Side-chain substitutions in a minibinder against a DUF1492 protein

A phenylalanine near the amino terminus of the target, a DUF1492 domain-containing protein, offered an aromatic surface amid the lysines and arginines of a largely helical site. Facing it was an 84-residue minibinder. Nothing here was measured experimentally; all structures and binding effects were predicted by computation.

Target sequence: MSEDKFQENKKFLKRYKPFLRQLKRLEERLYQLDDRIESTHSARITGMPGGGIPRGLNDELGQREELEQRINNLLMESRTIKHEILSTLDHLDNPNQANVLELFFINDMDLYTISENLDYSFRQANRLYKEGILNVIPMS

Starting binder sequence: MRVTPAEKRRGRRVLREMIRSGEPPTPAQVRFMQRLLEKLGGRRFARKVRRARTADDFQDLINEINFANGIDLSWLFDDDEDDQ

The predicted pose of the binder on its target:
């Protein structure tokens, strides 16, 4: 029935958000690490530059490189799933439904913010969201 | 299933707050929405309602109850100011 189709399509569309949320967490870690490196080592560099790399900086740069690699691996893993979802949304007859679903499931934007960005009422944004999900025909 | 005007106003506010916050809903928000959706979804949805915890859970559950029971729940997505 429509409830089962809605749940099935929602499950298909939700496959990308976990990757996006983990990506956001890793990027925040990278930002915090970069901020720590700048705060800790900027003062030493300007004060008394010595020979070689300061102790501790090699460890932090190694951590930074590892974190960047994890981010890149995550992006590569998510690429196929993102493409499947976007291709599926491109086949929706109603482009307004497709736009709302893309912002929600790919850009991880909440429905209220979507309504403000697209100049819909919150009620209209939800209507486009729920009808869009129902109309999706998953492609593999 | 009767929902009072006060329950409708609070339901709209609670749903909007939990969606906008980006944070997990508070226990009070969860309990209120669970009670409201138990009234609207009845026995059919009781288990799903009791397991709902996130803004996404509640947003989608409202729409599922709408589809399954043929009950228009779009009023939960109304703007508070537009209903005055």
């Amino acid at each position: 029935m429509s409830e089962d189709k809605f749940q099935e399509n929602k499950k298909f569309l939700k496959r990308y958000k976990p990757f996006l949320r983990q990506l956001k967490r890793l990027e925040e870690r990278l930002y915090q690490l970069d901020d720590r490196i700048e705060s800790t080592h900027s003062a030493r560099i300007t004060g008394m530059p010595g020979g070689g790399i300061p102790r501790g900086l090699n460890d932090e740069l190694g951590q930074r490189e590892e974190l960047e690699q994890r981010i890149n691996n995550l992006l590569m893993e998510s690429r196929t799933i993102k493409h499947e979802i976007l291709s599926t949304l491109d086949h929706l007859d109603n482009p307004n439904q497709a736009n709302v679903l893309e912002l929600f499931f790919i850009n991880d934007m909440d429905l209220y913010t979507i309504s403000e960005n697209l100049d819909y009422s919150f009620r209209q944004a939800n209507r486009l969201y729920k009808e869009g999900i129902l109309n999706v025909i998953p492609m593999s | 299933m009767r929902v009072t005007p006060a329950e409708k106003r609070r339901g709209r506010r609670v749903l909007r707050e939990m969606i906008r916050s980006g944070e997990p809903p508070t226990p009070a928000q969860v309990r209120f929405m669970q009670r409201l959706l138990e009234k609207l979804g009845g026995r059919r949805f009781a288990r799903k309602v009791r397991r709902a915890r996130t803004a996404d859970d509640f947003q989608d559950l409202i729409n599922e109850i709408n589809f399954a029971n043929g009950i228009d729940l779009s009023w939960l997505f109304d703007d508070d100011e537009d209903d005055q």

In the starting model, binder helix 4 lay against that phenylalanine, F6, and against target K10, N126, Y129 and K130. Binder helix 1 met target D110, Y112 and F122, while the loop after helix 4 gathered around target R123. Each variant was made from the best design so far, called the parent.

1. R16L with N63L sharply decreased predicted affinity. Binder R16 had rested against target Y112, while N63 in helix 4 had hydrogen-bonded to target N126 and touched K130. Leucine cannot replace an amide's hydrogen bond, which may have mattered, but the variant had no reliable modelled placement from which to read new contacts.

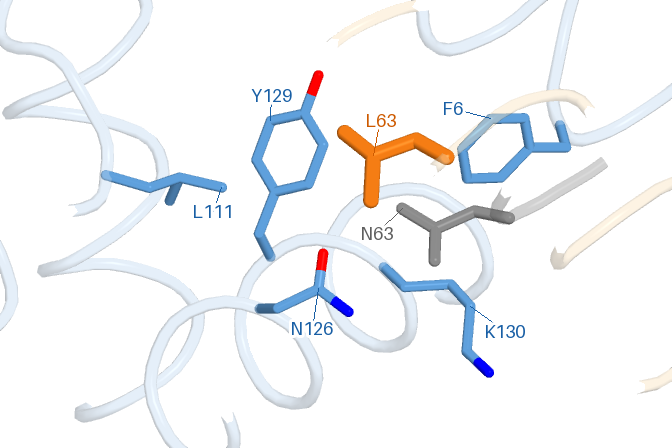
Binder N63L is shown with the old side chain in gray, the new one in orange, and target F6, L111, N126, Y129 and K130 in blue. Here and below, any dashes link polar atoms that lie close in one sampled model; some don't hold up in repeat predictions, and the text doesn't count them.

2. With D60L and F77L, computed binding went down steeply. Binder D60 in helix 4 had formed a salt bridge to target K10 and a hydrogen bond to Y129, and loop residue F77 had lain against target F122, R123 and N126. The new contacts were uncertain, but leucine offered neither the charge of one nor the broad ring of the other.

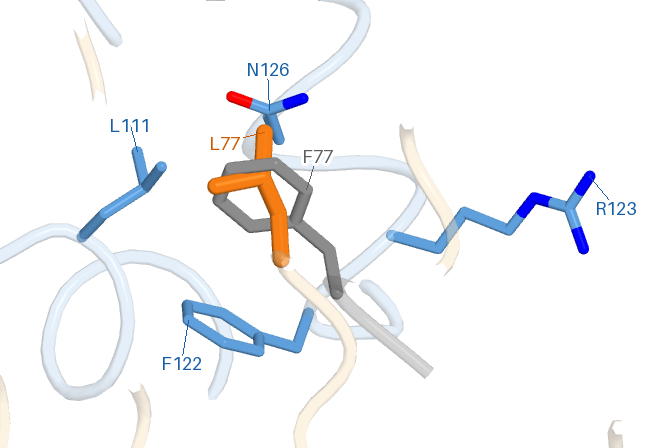
Binder F77L is overlaid on the parent's pose beside target L111, F122, R123 and N126.

3. D56F and F77S were expected to hurt binding greatly. Binder D56 in helix 4 had paired with target K17 and R21, salt bridges that phenylalanine could not make. Serine at binder position 77 probably left little to cover target F122 and R123, although no dependable complex emerged to confirm this.

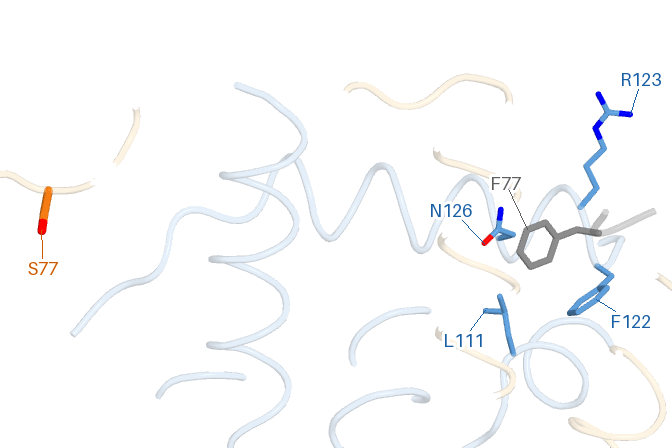
Binder F77S is superimposed on the parent's pose with target L111, F122, R123 and N126.

4. Combining I19F with F45V lowered predicted affinity. Binder I19 in helix 1 had fitted against target D110 and F122, whereas F45 in helix 3 had only grazed target E3. A ring at position 19 may have been too bulky, or valine may have supported helix 3 poorly; the model was too uncertain to say.

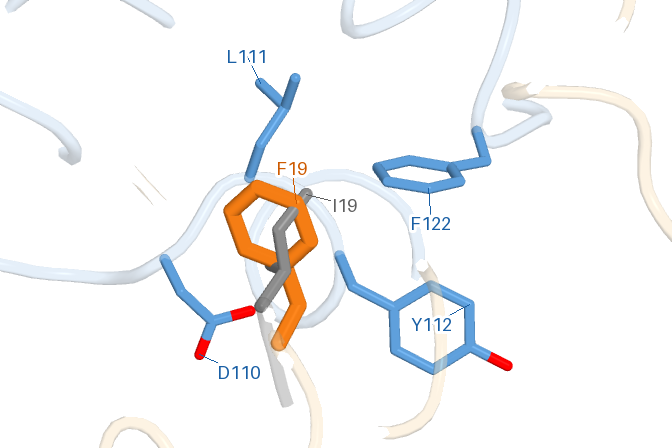
Binder I19F appears beside target D110, L111, Y112 and F122.

5. Computed binding went down with E64T and A68I. In helix 4, binder E64 had touched target F6 and formed a salt bridge with K10, and binder A68 had met target E3. The variant's placement was unresolved. Possible causes included the lost charge and the introduction of beta-branched residues, which generally suit helices less well than glutamate and alanine.

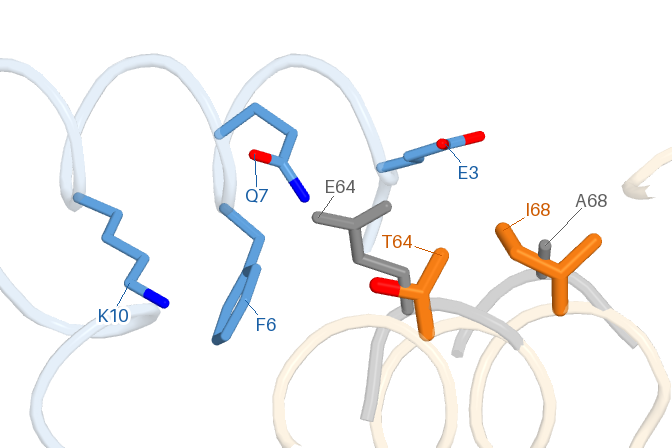
Binder E64T and A68I are drawn with target E3, F6, Q7 and K10.

6. R20K with D56I increased predicted affinity. Binder K20 in helix 1 lay against target Y112, as arginine had. Binder I56 exchanged the salt bridges to target K17 and R21 for packing against F104, and elsewhere binder N66 lost its hydrogen bond to target K130. The new nonpolar contact may have outweighed the ion pairs, though neither substitution was tested alone. This variant became the parent.

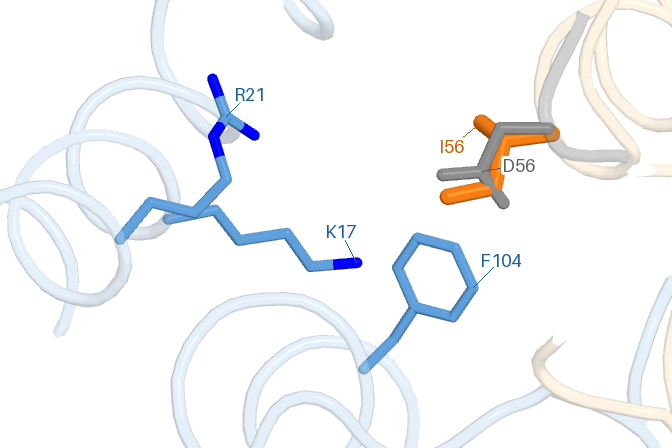
Binder D56I is shown near target K17, R21 and F104.

7. K20I and N63E brought a large decrease in predicted affinity. In the parent, binder K20 touched target Y112, and binder N63 sat against target F6 and K130 while hydrogen-bonding to N126. No trustworthy arrangement was found for the variant. Despite the nearby lysine, a longer, charged glutamate may have fitted poorly where the amide had been.

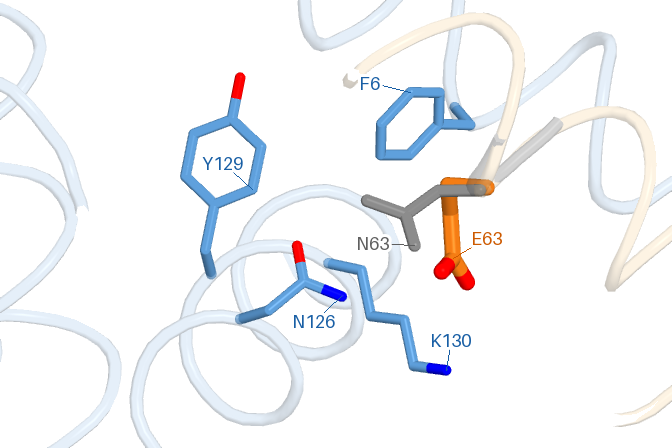
Binder N63E is laid onto the parent's pose among target F6, N126, Y129 and K130.

8. Pairing K48R with N63F sent computed binding far down. Binder K48 in helix 3 had hydrogen-bonded to target Q7, and binder N63 to target N126. Arginine preserved the charge, whereas phenylalanine added bulk and removed the amide. That made position 63 the likelier cause on chemical grounds, although the new contacts could not be established.

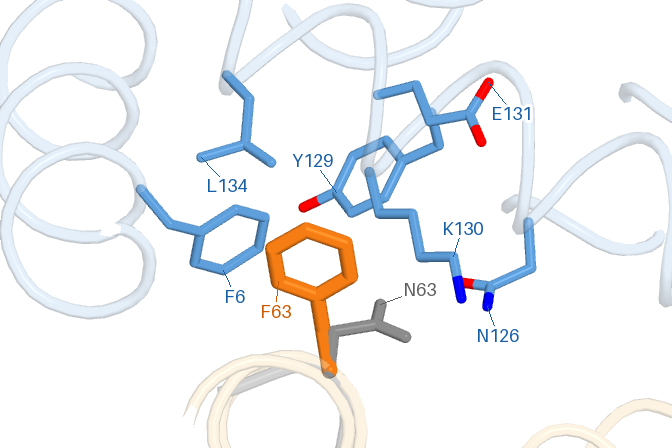
Binder N63F is overlaid on the parent's pose near target F6, N126, Y129, K130 and L134.

9. A68G and S74A were expected to help binding. Binder G68 only brushed target E3, where alanine had packed. In the loop, binder A74 stayed against target R123 but gave up serine's hydrogen bond to K130, and binder D72 lost its salt bridge to target R123. These losses did not explain the gain. Both substitutions were carried forward.

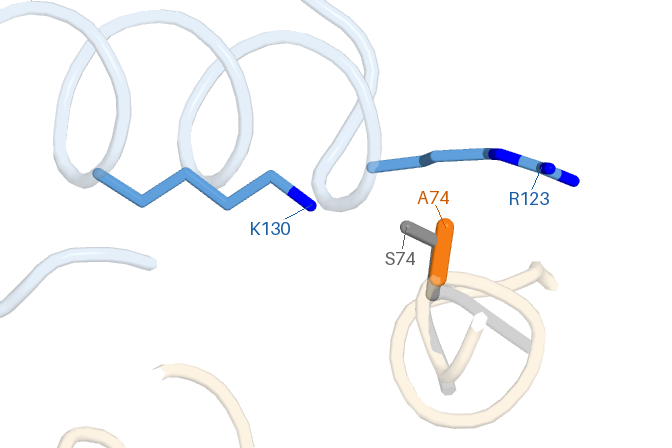
Binder S74A appears with target R123 and K130.

10. Predicted affinity decreased sharply with F67D and D78E. Binder F67 in helix 4 had spanned target S2, E3, F6, K130 and L134, while binder D78 in the loop had formed a salt bridge with target R123. The variant could not be placed reliably. Glutamate kept the loop's charge, so an aspartate facing nonpolar F6 and L134 seemed the greater liability.

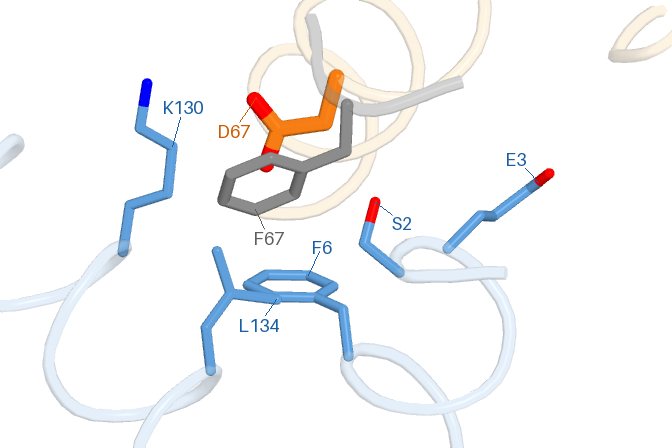
Binder F67D is drawn among target S2, E3, F6, K130 and L134.

11. With F67L alone, computed binding went up. Leucine retained the ring's contacts with target S2, E3, F6, K130 and L134. Nearby, binder D60 gained packing against target F6, and binder E64 lost a hydrogen bond to target Q7. A smaller hydrophobic side chain perhaps let helix 4 settle more comfortably. This variant became the parent.

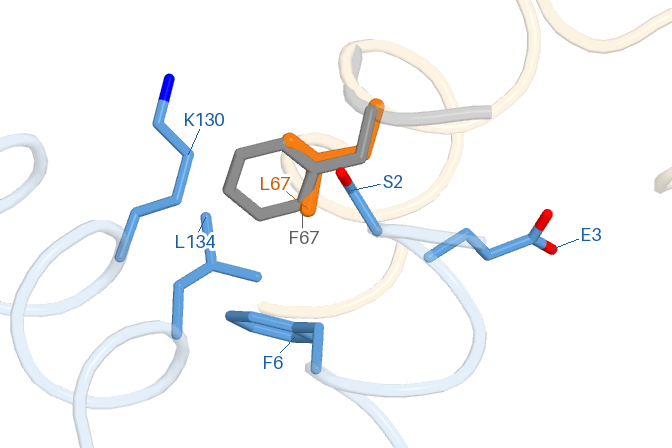
Binder F67L is shown among target S2, E3, F6, K130 and L134.

12. K20W together with D78W greatly decreased predicted affinity. Binder K20 had leaned on target Y112, and binder D78 had paired with target R123. Tryptophan could not supply that salt bridge, and either large ring may have crowded its neighbors, but the resulting geometry was uncertain.

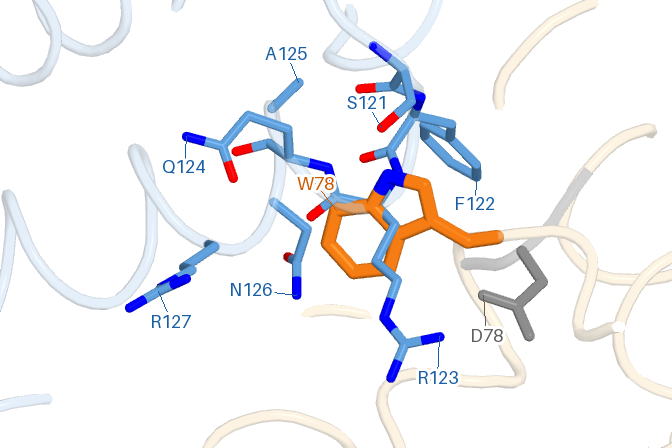
Binder D78W is superimposed on the parent's pose beside target residues S121 through R127.

13. K20Q and Q59A were expected to hurt binding severely. Binder K20 had contacted target Y112, and Q59 in helix 4 had packed against target L111. Losing a positive charge beside the aromatic ring, or shortening the side chain that covered the leucine, could have been responsible. No credible model of the complex separated these possibilities.

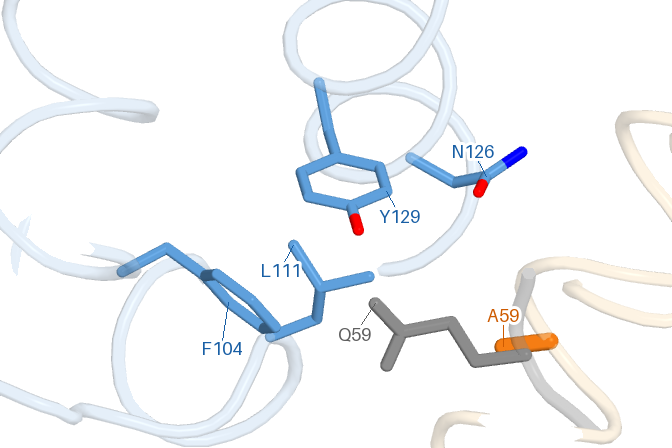
Binder Q59A appears with target F104, L111, N126 and Y129.

14. D60W by itself drove computed binding far down. Binder D60 had packed against target F6, K10 and Y129. Tryptophan still touched K10 and Y129, hydrogen-bonded to Y129 and also reached target K14, but it lost the F6 contact and the K10 salt bridge. This suggested that a compact, negatively charged side chain was worth more here than added surface.

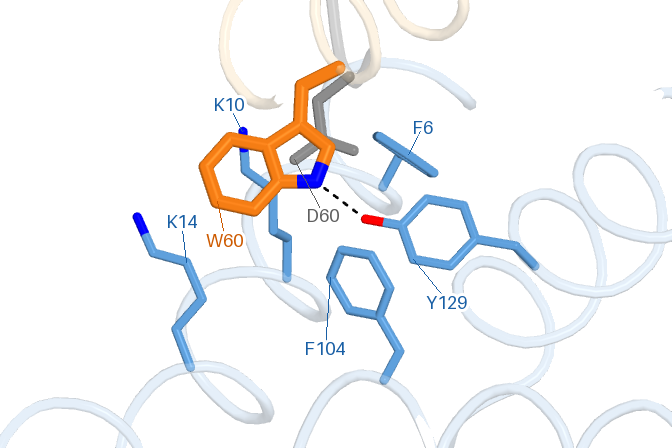
Binder D60W is drawn with target F6, K10, K14, F104 and Y129.

15. N63F with L67E produced a steep decrease in predicted affinity. Both binder positions had touched target F6 and K130, and the variant had no well-defined placement. The result echoed variants 8 and 10: the amide that bonded to target N126 was gone, and an acid replaced the nonpolar partner of target L134. Either change could have been costly.

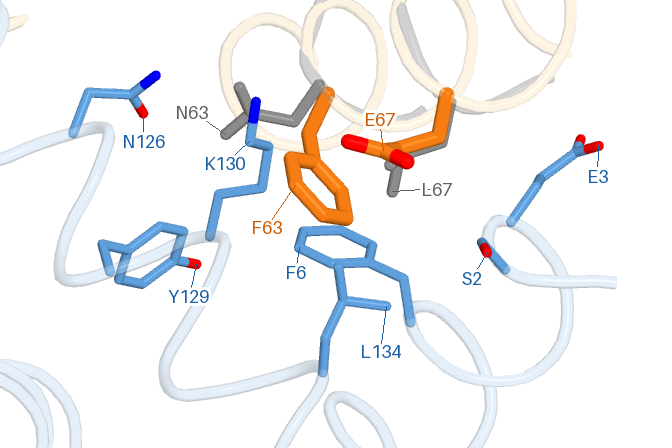
Binder L67E and N63F are laid onto the parent's pose near target E3, F6, N126, K130 and L134.

16. Computed binding went down sharply with F45V and I56A. Binder F45 had rested on target E3, and binder I56 on target F104. Both replacements were smaller and plausibly removed useful packing, though their contacts remained unknown. Because F45V also occurred in variant 4, the loss could not be assigned to position 56 alone.

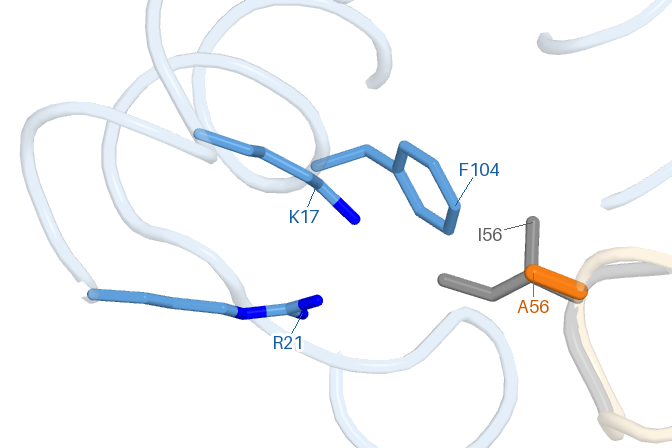
Binder I56A is overlaid on the parent's pose with target K17, R21 and F104.

The best design was variant 11, which carried R20K, D56I, F67L, A68G and S74A. Its predicted binding was far better than that of the starting design, and its interface was modelled with confidence.

Final binder sequence: MRVTPAEKRRGRRVLREMIKSGEPPTPAQVRFMQRLLEKLGGRRFARKVRRARTAIDFQDLINEINLGNGIDLAWLFDDDEDDQ

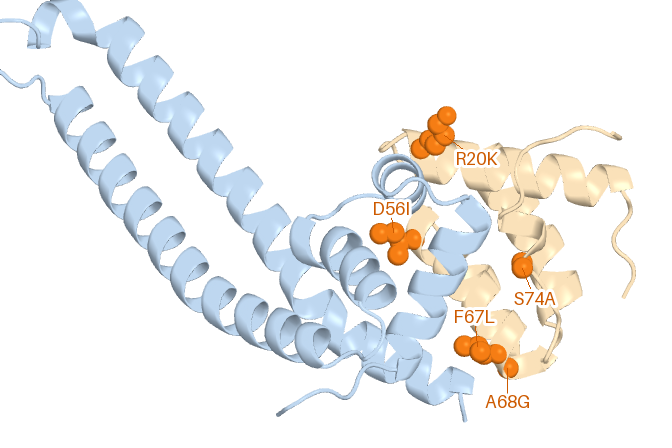
The whole final complex is shown with the target in pale blue, the binder in pale orange, and side chains that differ from the start as orange spheres.

Overall, the predictions favored a binder helix 4 that combined compact polar residues with medium-sized hydrophobic ones. Single substitutions gave the clearest evidence: aspartate was preferred to tryptophan at position 60, facing target K10 and Y129, and leucine to phenylalanine at position 67, facing target F6 and L134. Paired substitutions pointed more tentatively to binder I56 against target F104, Q59 against target L111, N63 bonded to target N126, and E64 paired with target K10.

Outside that helix, the favored design kept binder I19 against target F122, a long basic residue at position 20 beside target Y112, and F45 against target E3. Its loop held aromatic F77 and acidic D78 at target R123, and small residues sufficed at binder positions 68 and 74. The predictions argued against trading the acid at 60 for bulk and, less directly, against an acid at 67, replacing the amide at 63, or removing the ring at 77.